# Fitting a minibinder to an anti-sigma factor antagonist

The surface our binder covers belongs to an anti-sigma factor antagonist from Succinatimonas. It is mostly helical, with a few loop residues alongside, and it mixes leucine, isoleucine and phenylalanine with small serines and long, positively charged side chains. Against it lie two helices of an 87-residue minibinder.

The target sequence: MKITPENFEKYTILTVEGRVDATTAETFYTQTAEFLEKDNKPLLLDFSNLEYISSAGLRSVLKIAKNCQTKHLFFACFALQKPVADVFKFSGFNTIIKIFADKDSAIASLTC

The starting binder: MKKKKKRKYNRREIEFYGFIVEVEASEEALELLLDILDLLEELYEENGWARADFREFMKRLIYFAAYLDSRENGDGKGRFRIRFILN

Computed backbone of the complex, before any changes:
């Protein structure tokens, strides 16, 4: 699992690559939380190269969402591959986590 | 030589929006489910779970528990037992 940050003036994009499973979910959360604490900006997760997410990974996403909510920061994920998108759909997380088809849609939502 | 550890299943009653939900699963799956339910409850107050009626929420919980059991067990031998108990 690899996380690559892109820090923009008004938001941060974290590109998540590989797998977020029981062995990587805590690292995923702690690294993401560190960026939130440091920059205190809207957070977008680029899931275009995320191949797999477990229930532990979904818990980490939910923890990130709560952290952003507490800070009154916008949070969203975008570009989910179908297997991962299906996981969000079956879990019901697509009804509580903002999900966009692509980066442009996610960035556009920040200005609404 | 380490033997494959046999799964231990725990039975727990969870009170949720006026219902008691009985769940039987592995200890790890129960702990994860409870953590997720706690986080969902906190988000509910802010995001207005009011967009989902009670029946839709119950359906999502059932699918999520079954998903946990199917994905986390690896061989499909895990089980979730979910019962709604009226108070």
């Amino acid at each position: 699992m690899k996380i690559t940050p892109e820090n923009f003036e008004k938001y941060t994009i974290l590109t998540v690559e590989g797998r977020v499973d029981a062995t990587t979910a805590e690292t995923f959360y702690t690294q993401t939380a560190e960026f939130l604490e440091k920059d205190n900006k809207p957070l977008l997760l680029d899931f275009s190269n995320l191949e797999y997410i477990s229930s532990a990974g979904l818990r980490s996403v939910l923890k990130i969402a709560k952290n952003c909510q507490t800070k009154h920061l916008f949070f969203a994920c975008f570009a989910l591959q179908k297997p991962v998108a299906d996981v969000f759909k079956f879990s019901g997380f697509n009804t509580i986590i903002k999900i966009f088809a692509d980066k442009d849609s996610a960035i556009a939502s920040l200005t609404c | 030589m380490k033997k494959k550890k046999k799964r231990k299943y725990n039975r727990r009653e969870i009170e949720f929006y006026g219902f008691i939900v009985e769940v039987e699963a592995s200890e790890e799956a129960l702990e994860l489910l409870l953590d997720i339910l706690d986080l969902l409850e906190e988000l509910y107050e802010e995001n207005g779970w009011a967009r989902a009626d009670f029946r839709e929420f119950m359906k999502r919980l059932i699918y999520f528990a079954a998903y946990l059991d199917s994905r986390e067990n690896g061989d499909g031998k895990g089980r979730f037992r979910i019962r709604f108990i009226l108070n």

Every structure here is a computed prediction, and every outcome comes from evaluating the modelled interface, with nothing measured.

At the start, the binder's first helix lays L32, I36, L39, L40 and L43 along the target's stretch from S55 to Q69. Binder D35 and E42 form salt bridges to target R59 and K66, respectively. On the second helix, binder F64 rests against target L58, S91 and F93, while W49, in a binder loop, meets target I96.

We compare each variant with the incumbent, the best design so far, from which it is made. Mutations always refer to the binder.

## 1. L39G/R60S

L39G/R60S is predicted to diminish binding. In the incumbent, binder L39 lies against target L62 and K63, while binder R60 hydrogen-bonds to the backbone of target K89 and touches G92. The variant cannot be placed reliably on the target, so we have no new contacts to read. Shortening an interface side chain on each helix plausibly removes support, though we cannot divide the blame. The starting design stays.

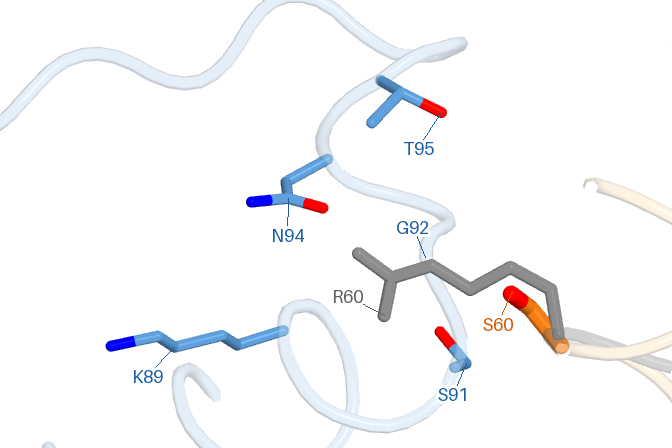
R60S near target K89, S91, G92, N94 and T95, with the old side chain gray, the new one orange and target residues blue. Throughout, dashed lines are the polar contacts of just the one model drawn; a bond that most other predictions lack is treated as absent in the text.

## 2. L37V/E46L

L37V/E46L is expected to help. Both mutations sit on the first helix, where position 37 has no consistent contact with the target before or after. At position 46, leucine keeps the glutamate's contact with target Q69 and adds a hydrogen bond to it through the binder backbone.

Elsewhere, binder L43 gains target A65, binder Y44 gains target I96, and binder F64 gains target V87. This suggests a closer overall fit, which could come from either mutation. Both are carried forward.

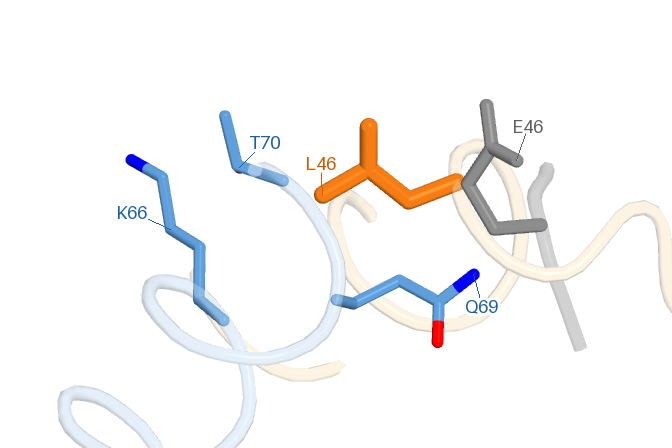
E46L beside target K66, Q69 and T70.

## 3. L32F/F57V

With L32F/F57V, the prediction is deleterious. Binder L32 touches target S55, A56 and R59, and the bulkier phenylalanine lets go of A56. On the second helix, binder F57 only grazes target S91, whereas valine meets target I96. Meanwhile, binder Y44 loses that same isoleucine. The losses may outweigh the gain, and we keep neither mutation.

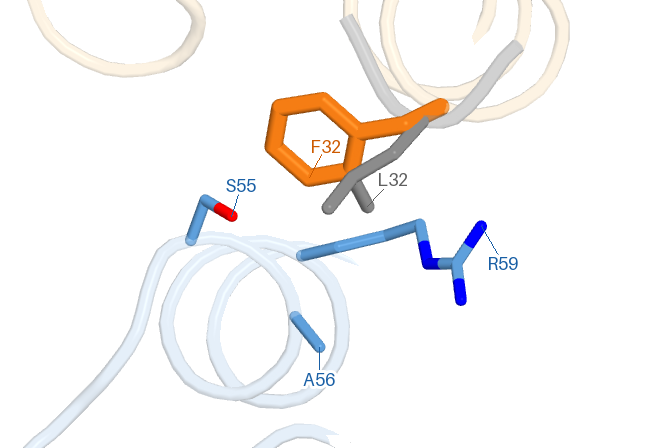
L32F with target S55, A56 and R59.

## 4. Y44L

Y44L, on its own, is expected to hurt. The tyrosine reaches from the first helix to target I96, but leucine finds no lasting partner. Binder L40 also loses target I96, although binder L39 picks up target R59. The likely reading is that the longer aromatic side chain helps cover a hydrophobic spot that leucine cannot reach. Y44 remains in the binder.

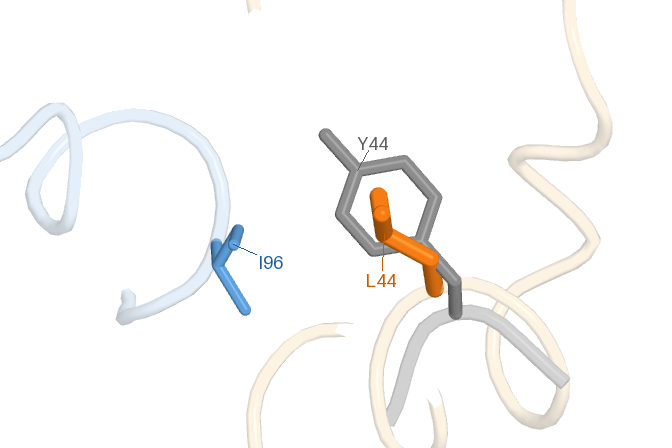
Y44L and target I96.

## 5. L46D/Y67L

The pair L46D/Y67L is predicted to be deleterious. In the incumbent, binder L46 engages target Q69, while binder Y67, on the second helix, has no persistent contact. The variant's position on the target is too uncertain to interpret. Aspartate is short, charged and less favorable in a helix than leucine, which could matter, but so could losing the tyrosine. The incumbent stands.

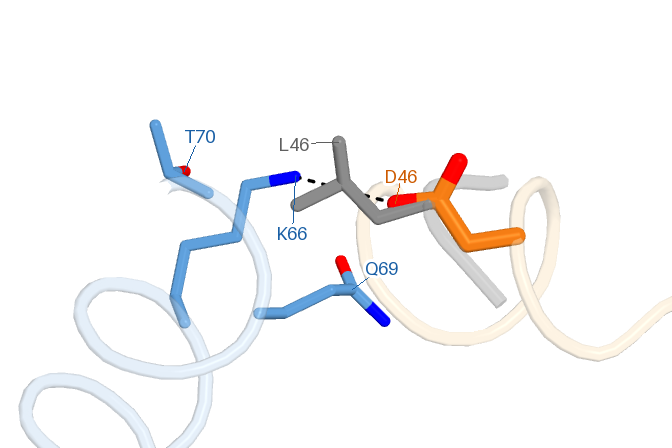
L46D near target K66, Q69 and T70.

## 6. F57T/L68E

F57T/L68E is predicted to boost binding. At position 57, a phenylalanine that skims target S91 becomes a threonine that hydrogen-bonds to target T95 and touches I96. At position 68, leucine simply rests on target S55. Glutamate there hydrogen-bonds to target Y52 and to both the side chain and backbone of S55, and it also contacts S54.

In addition, binder L61 gains target S91 and binder F64 gains target S55. Both new side chains on the second helix appear to suit their polar neighbors, offering hydrogen bonds that the hydrophobic originals cannot make. They enter the incumbent together.

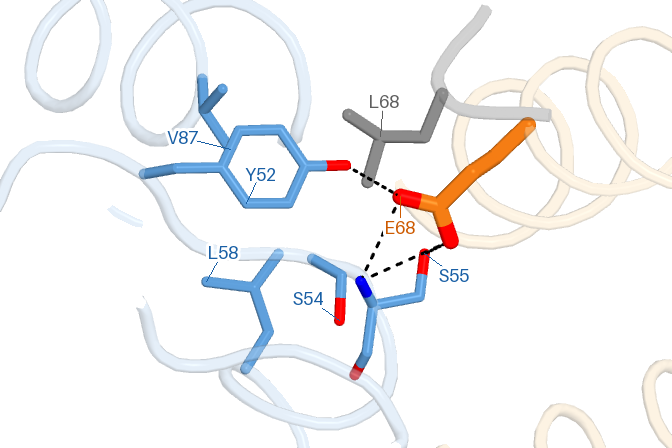
L68E among target Y52, S54, S55, L58 and V87.

## 7. L32M

For L32M, the predicted effect is neutral. Methionine keeps the leucine's contacts with target A56 and R59 and gives up S55. A flexible hydrophobic side chain of similar size seems an adequate substitute on this part of the first helix. With no clear advantage to the change, leucine stays.

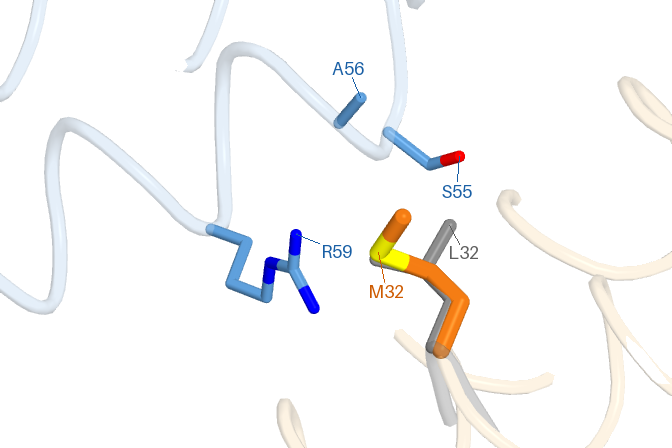
L32M beside target S55, A56 and R59.

## 8. L39G

L39G, now alone, is expected to hurt. The incumbent's leucine lies against target R59, L62 and K63, whereas glycine makes only glancing contact with target L62 and K66. Binder L43 gains target I96, but that does not compensate.

Arginine and lysine have hydrocarbon stems beneath their charged tips, so a leucine can sit comfortably among them. Glycine probably costs both this packing and some helix stability. We retain the leucine.

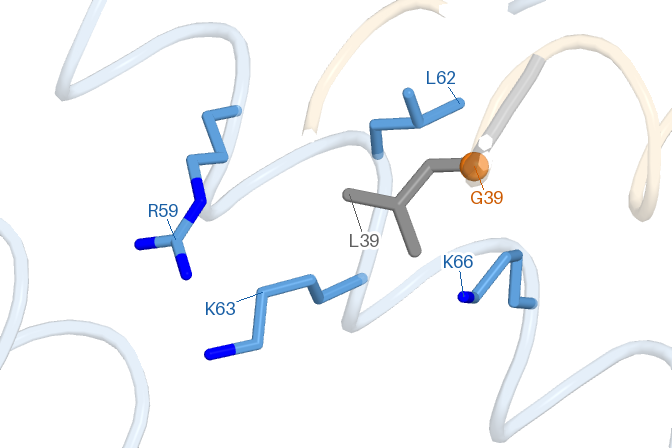
L39G facing target R59, L62, K63 and K66.

## 9. L43M/E68I

L43M/E68I is predicted to diminish binding sharply. Beforehand, binder L43 contacts target A65 and K66, and binder E68 hydrogen-bonds to target Y52 and S55. Afterward, no dependable arrangement of the complex emerges. An isoleucine side chain cannot make the glutamate's hydrogen bonds, which makes it a reasonable suspect, although the methionine may contribute. Neither is kept.

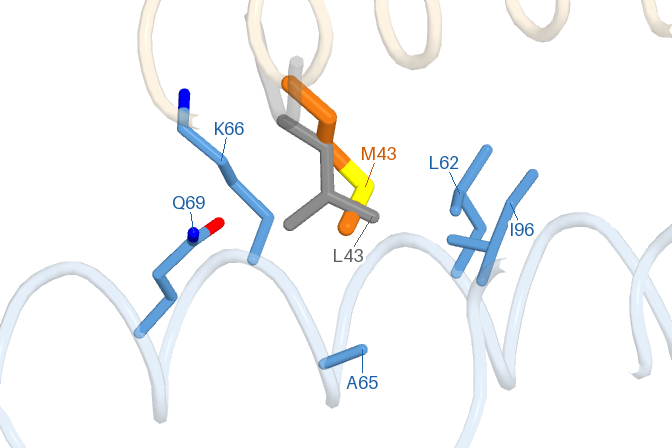
L43M with target L62, A65, K66, Q69 and I96.

## 10. F64N/A65P

The adjacent mutations F64N/A65P are predicted to be deleterious. Binder F64 spreads across target S55, L58, V87, F90 and S91. Asparagine retains only F90, adding a hydrogen bond to its backbone. At binder position 65, a faint contact with target S55 becomes one with F90.

The whole binder shifts, and its R60, L61 and E68 lose target S91, F93 and S54, respectively, while its L40 gains F93. Removing a large ring and putting proline into a helix could each cause trouble. The incumbent is unchanged.

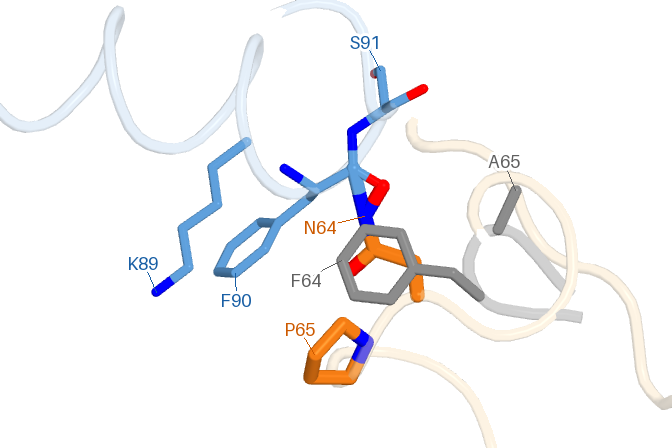
F64N/A65P near target K89, F90 and S91, with the old binder superimposed on the new pose.

## 11. L46Y/A65S

L46Y/A65S is expected to hurt. Tyrosine preserves the leucine's contact with target Q69 and adds a hydrogen bond to target H72. Serine, like the alanine it replaces, only brushes target S55. These contacts do not explain the result, and they remind us that an added hydrogen bond need not improve a design. We leave both mutations behind.

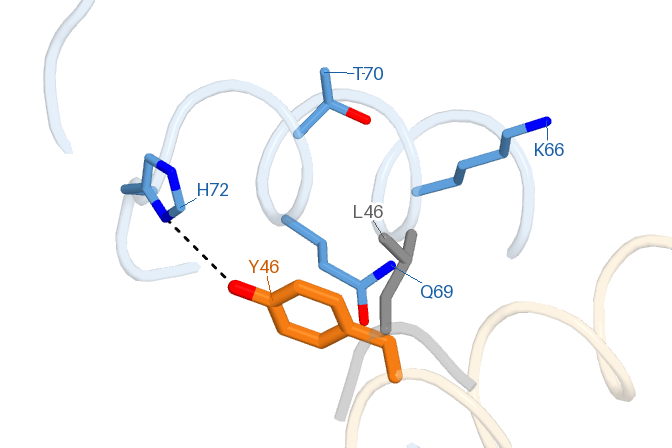
L46Y alongside target K66, Q69, T70 and H72.

## 12. N47S/T57F

For N47S/T57F, the prediction is strongly deleterious. Position 47, on the first helix, grazes target Q69 with either side chain. At position 57, phenylalanine contacts target G92, F93 and I96 but gives up the threonine's hydrogen bond to T95. Binder I36 gains target S55, and binder L61 loses target S91.

Together with variant 6, this suggests that a small hydrogen-bonding residue suits position 57 better than a large ring, although neither comparison isolates it. The incumbent holds.

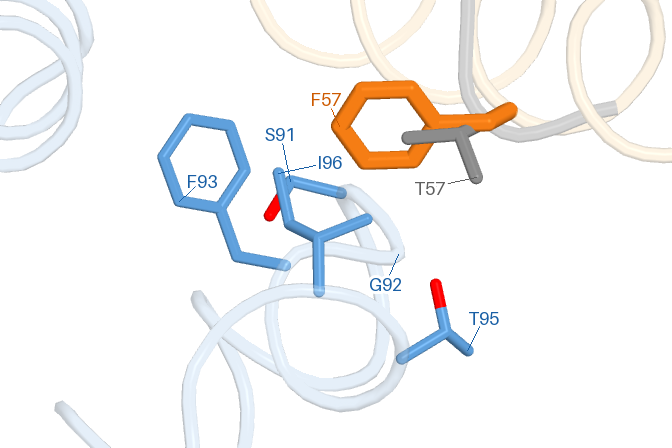
T57F against target S91, G92, F93, T95 and I96.

## 13. L32A/F64Y

L32A/F64Y is predicted to diminish binding. Alanine reduces the leucine's contacts with target S55, A56 and R59 to a light touch on R59. Tyrosine keeps most of the phenylalanine's neighbors and hydrogen-bonds to the backbone of target I53, but loses S91. The cost may lie in the missing packing at position 32, in accommodating a hydroxyl at position 64, or in both. Neither mutation goes forward.

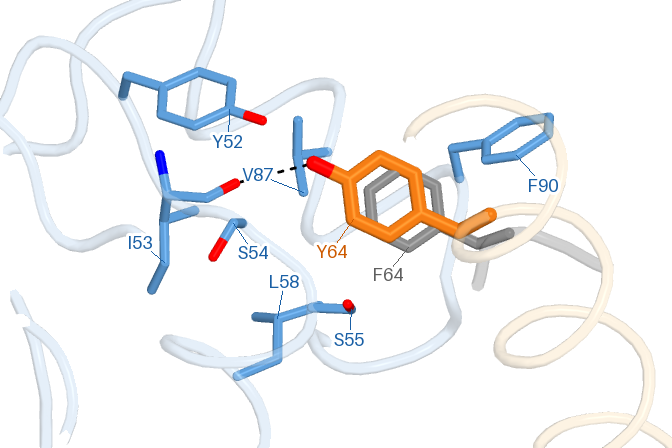
F64Y among target Y52, I53, S54, S55, L58, V87 and F90.

## 14. L32F/L61G

Combining mutations as L32F/L61G is expected to hurt. This time, phenylalanine at position 32 keeps all of the leucine's partners. Binder L61 lies against target S91 and F93, and glycine replaces that packing with a backbone-to-backbone hydrogen bond to S91.

Along the second helix, binder R60, F64 and E68 lose contact with target S91, S55 and S54, respectively. There are gains too: binder L40 and L43 reach target F93 and I96, and binder E72 bonds to the backbone of target A22. Glycine may loosen the second helix, but the phenylalanine is not cleared of blame. We keep the incumbent.

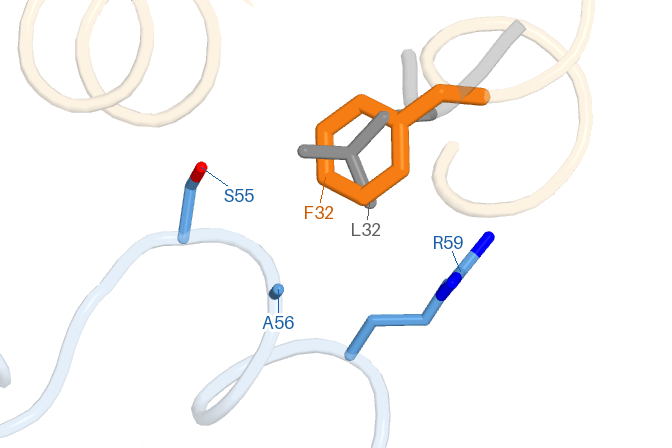
L32F next to target S55, A56 and R59.

## 15. R60N/E72D

R60N/E72D is predicted to leave binding about the same. Asparagine touches target S91 as the arginine does, and aspartate loses only a marginal contact with target Y52. Binder R71 gains a hydrogen bond to that tyrosine, and binder F64 reaches target S54. These second-helix positions seem to tolerate the shorter polar pair, but the incumbent stays.

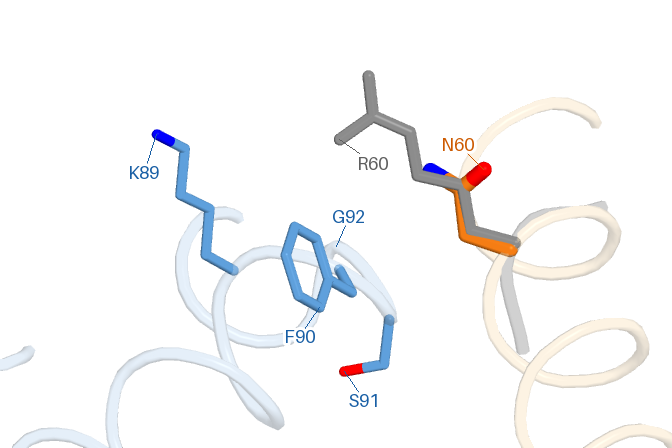
R60N near target K89, F90, S91 and G92.

## 16. D35E/I36M

D35E/I36M is predicted to be beneficial. Glutamate preserves the aspartate's packing and salt bridge with target R59. Next door on the first helix, isoleucine touches only target R59, whereas methionine extends to S55, L58 and L62 as well. Binder L61 loses target S91.

A long, unbranched side chain plausibly reaches hydrophobic surface that isoleucine misses, though the longer acid may also contribute. Both mutations join the incumbent.

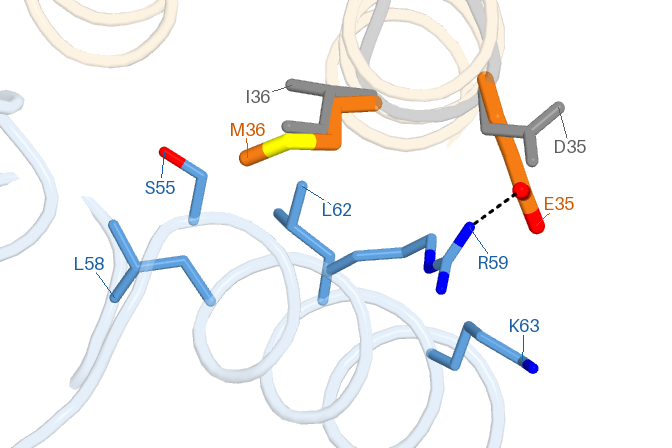
D35E/I36M with target S55, L58, R59, L62 and K63.

## 17. A65I

A65I is expected to help. Alanine and isoleucine alike only skim target S55, so direct contact does not explain the gain. The changes lie elsewhere: binder M36 gains target F93, and binder L40 gains target L62 and I96. Binder L32, M36 and R60 give up target A56, S55 and S91, respectively.

Perhaps the larger side chain on the second helix adjusts how the helices sit together, bringing the first toward hydrophobic target residues. The mutation is carried forward.

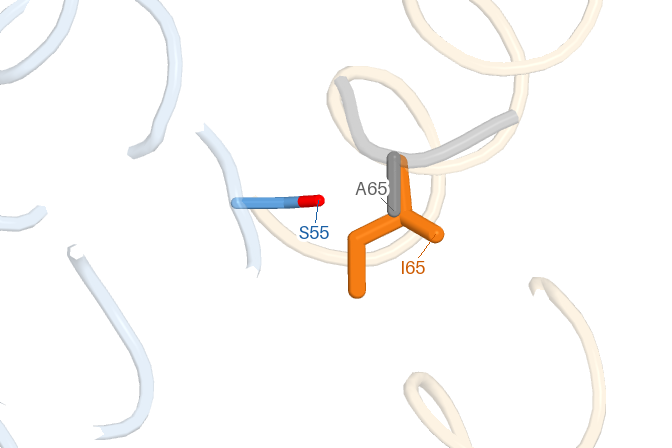
A65I and target S55.

## What this target wants from a binder

The best design overall carries D35E/I36M/L37V/E46L/F57T/A65I/L68E. It is predicted to bind far better than the start, and its interface is modelled with confidence.

Its sequence: MKKKKKRKYNRREIEFYGFIVEVEASEEALELLLEMVDLLEELYELNGWARADFRETMKRLIYFIAYEDSRENGDGKGRFRIRFILN

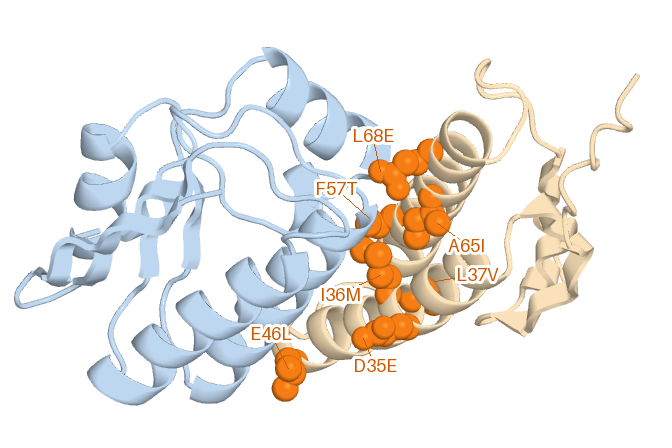
The whole final complex, with the target pale blue, the binder pale orange and side chains that differ from the start as orange spheres.

On the first helix, the predictions favor a substantial hydrophobic face. Binder M36, L39, L40, L43 and Y44 cover the region around target L58, L62, F93 and I96, with single mutations supporting L39 and Y44 directly. Leucine or methionine serves at binder position 32, and binder L46 meets target Q69. Acidic residues at binder positions 35 and 42 pair with target R59 and K66.

On the second helix, they favor binder F64 against target L58, V87 and F90, binder L61 against target F93, and isoleucine at binder position 65, probably as indirect support. Polar side chains flank this hydrophobic center: binder T57 bonds to target T95, and binder E68 to target S55.

The predictions disfavor glycine at binder position 39 and leucine at 44. With less certainty, because these mutations come in pairs, they also argue against glycine or proline in the second helix, alanine or phenylalanine at 32, aspartate or tyrosine at 46, a large ring at 57, a more polar residue at 64, and a hydrophobic one at 68.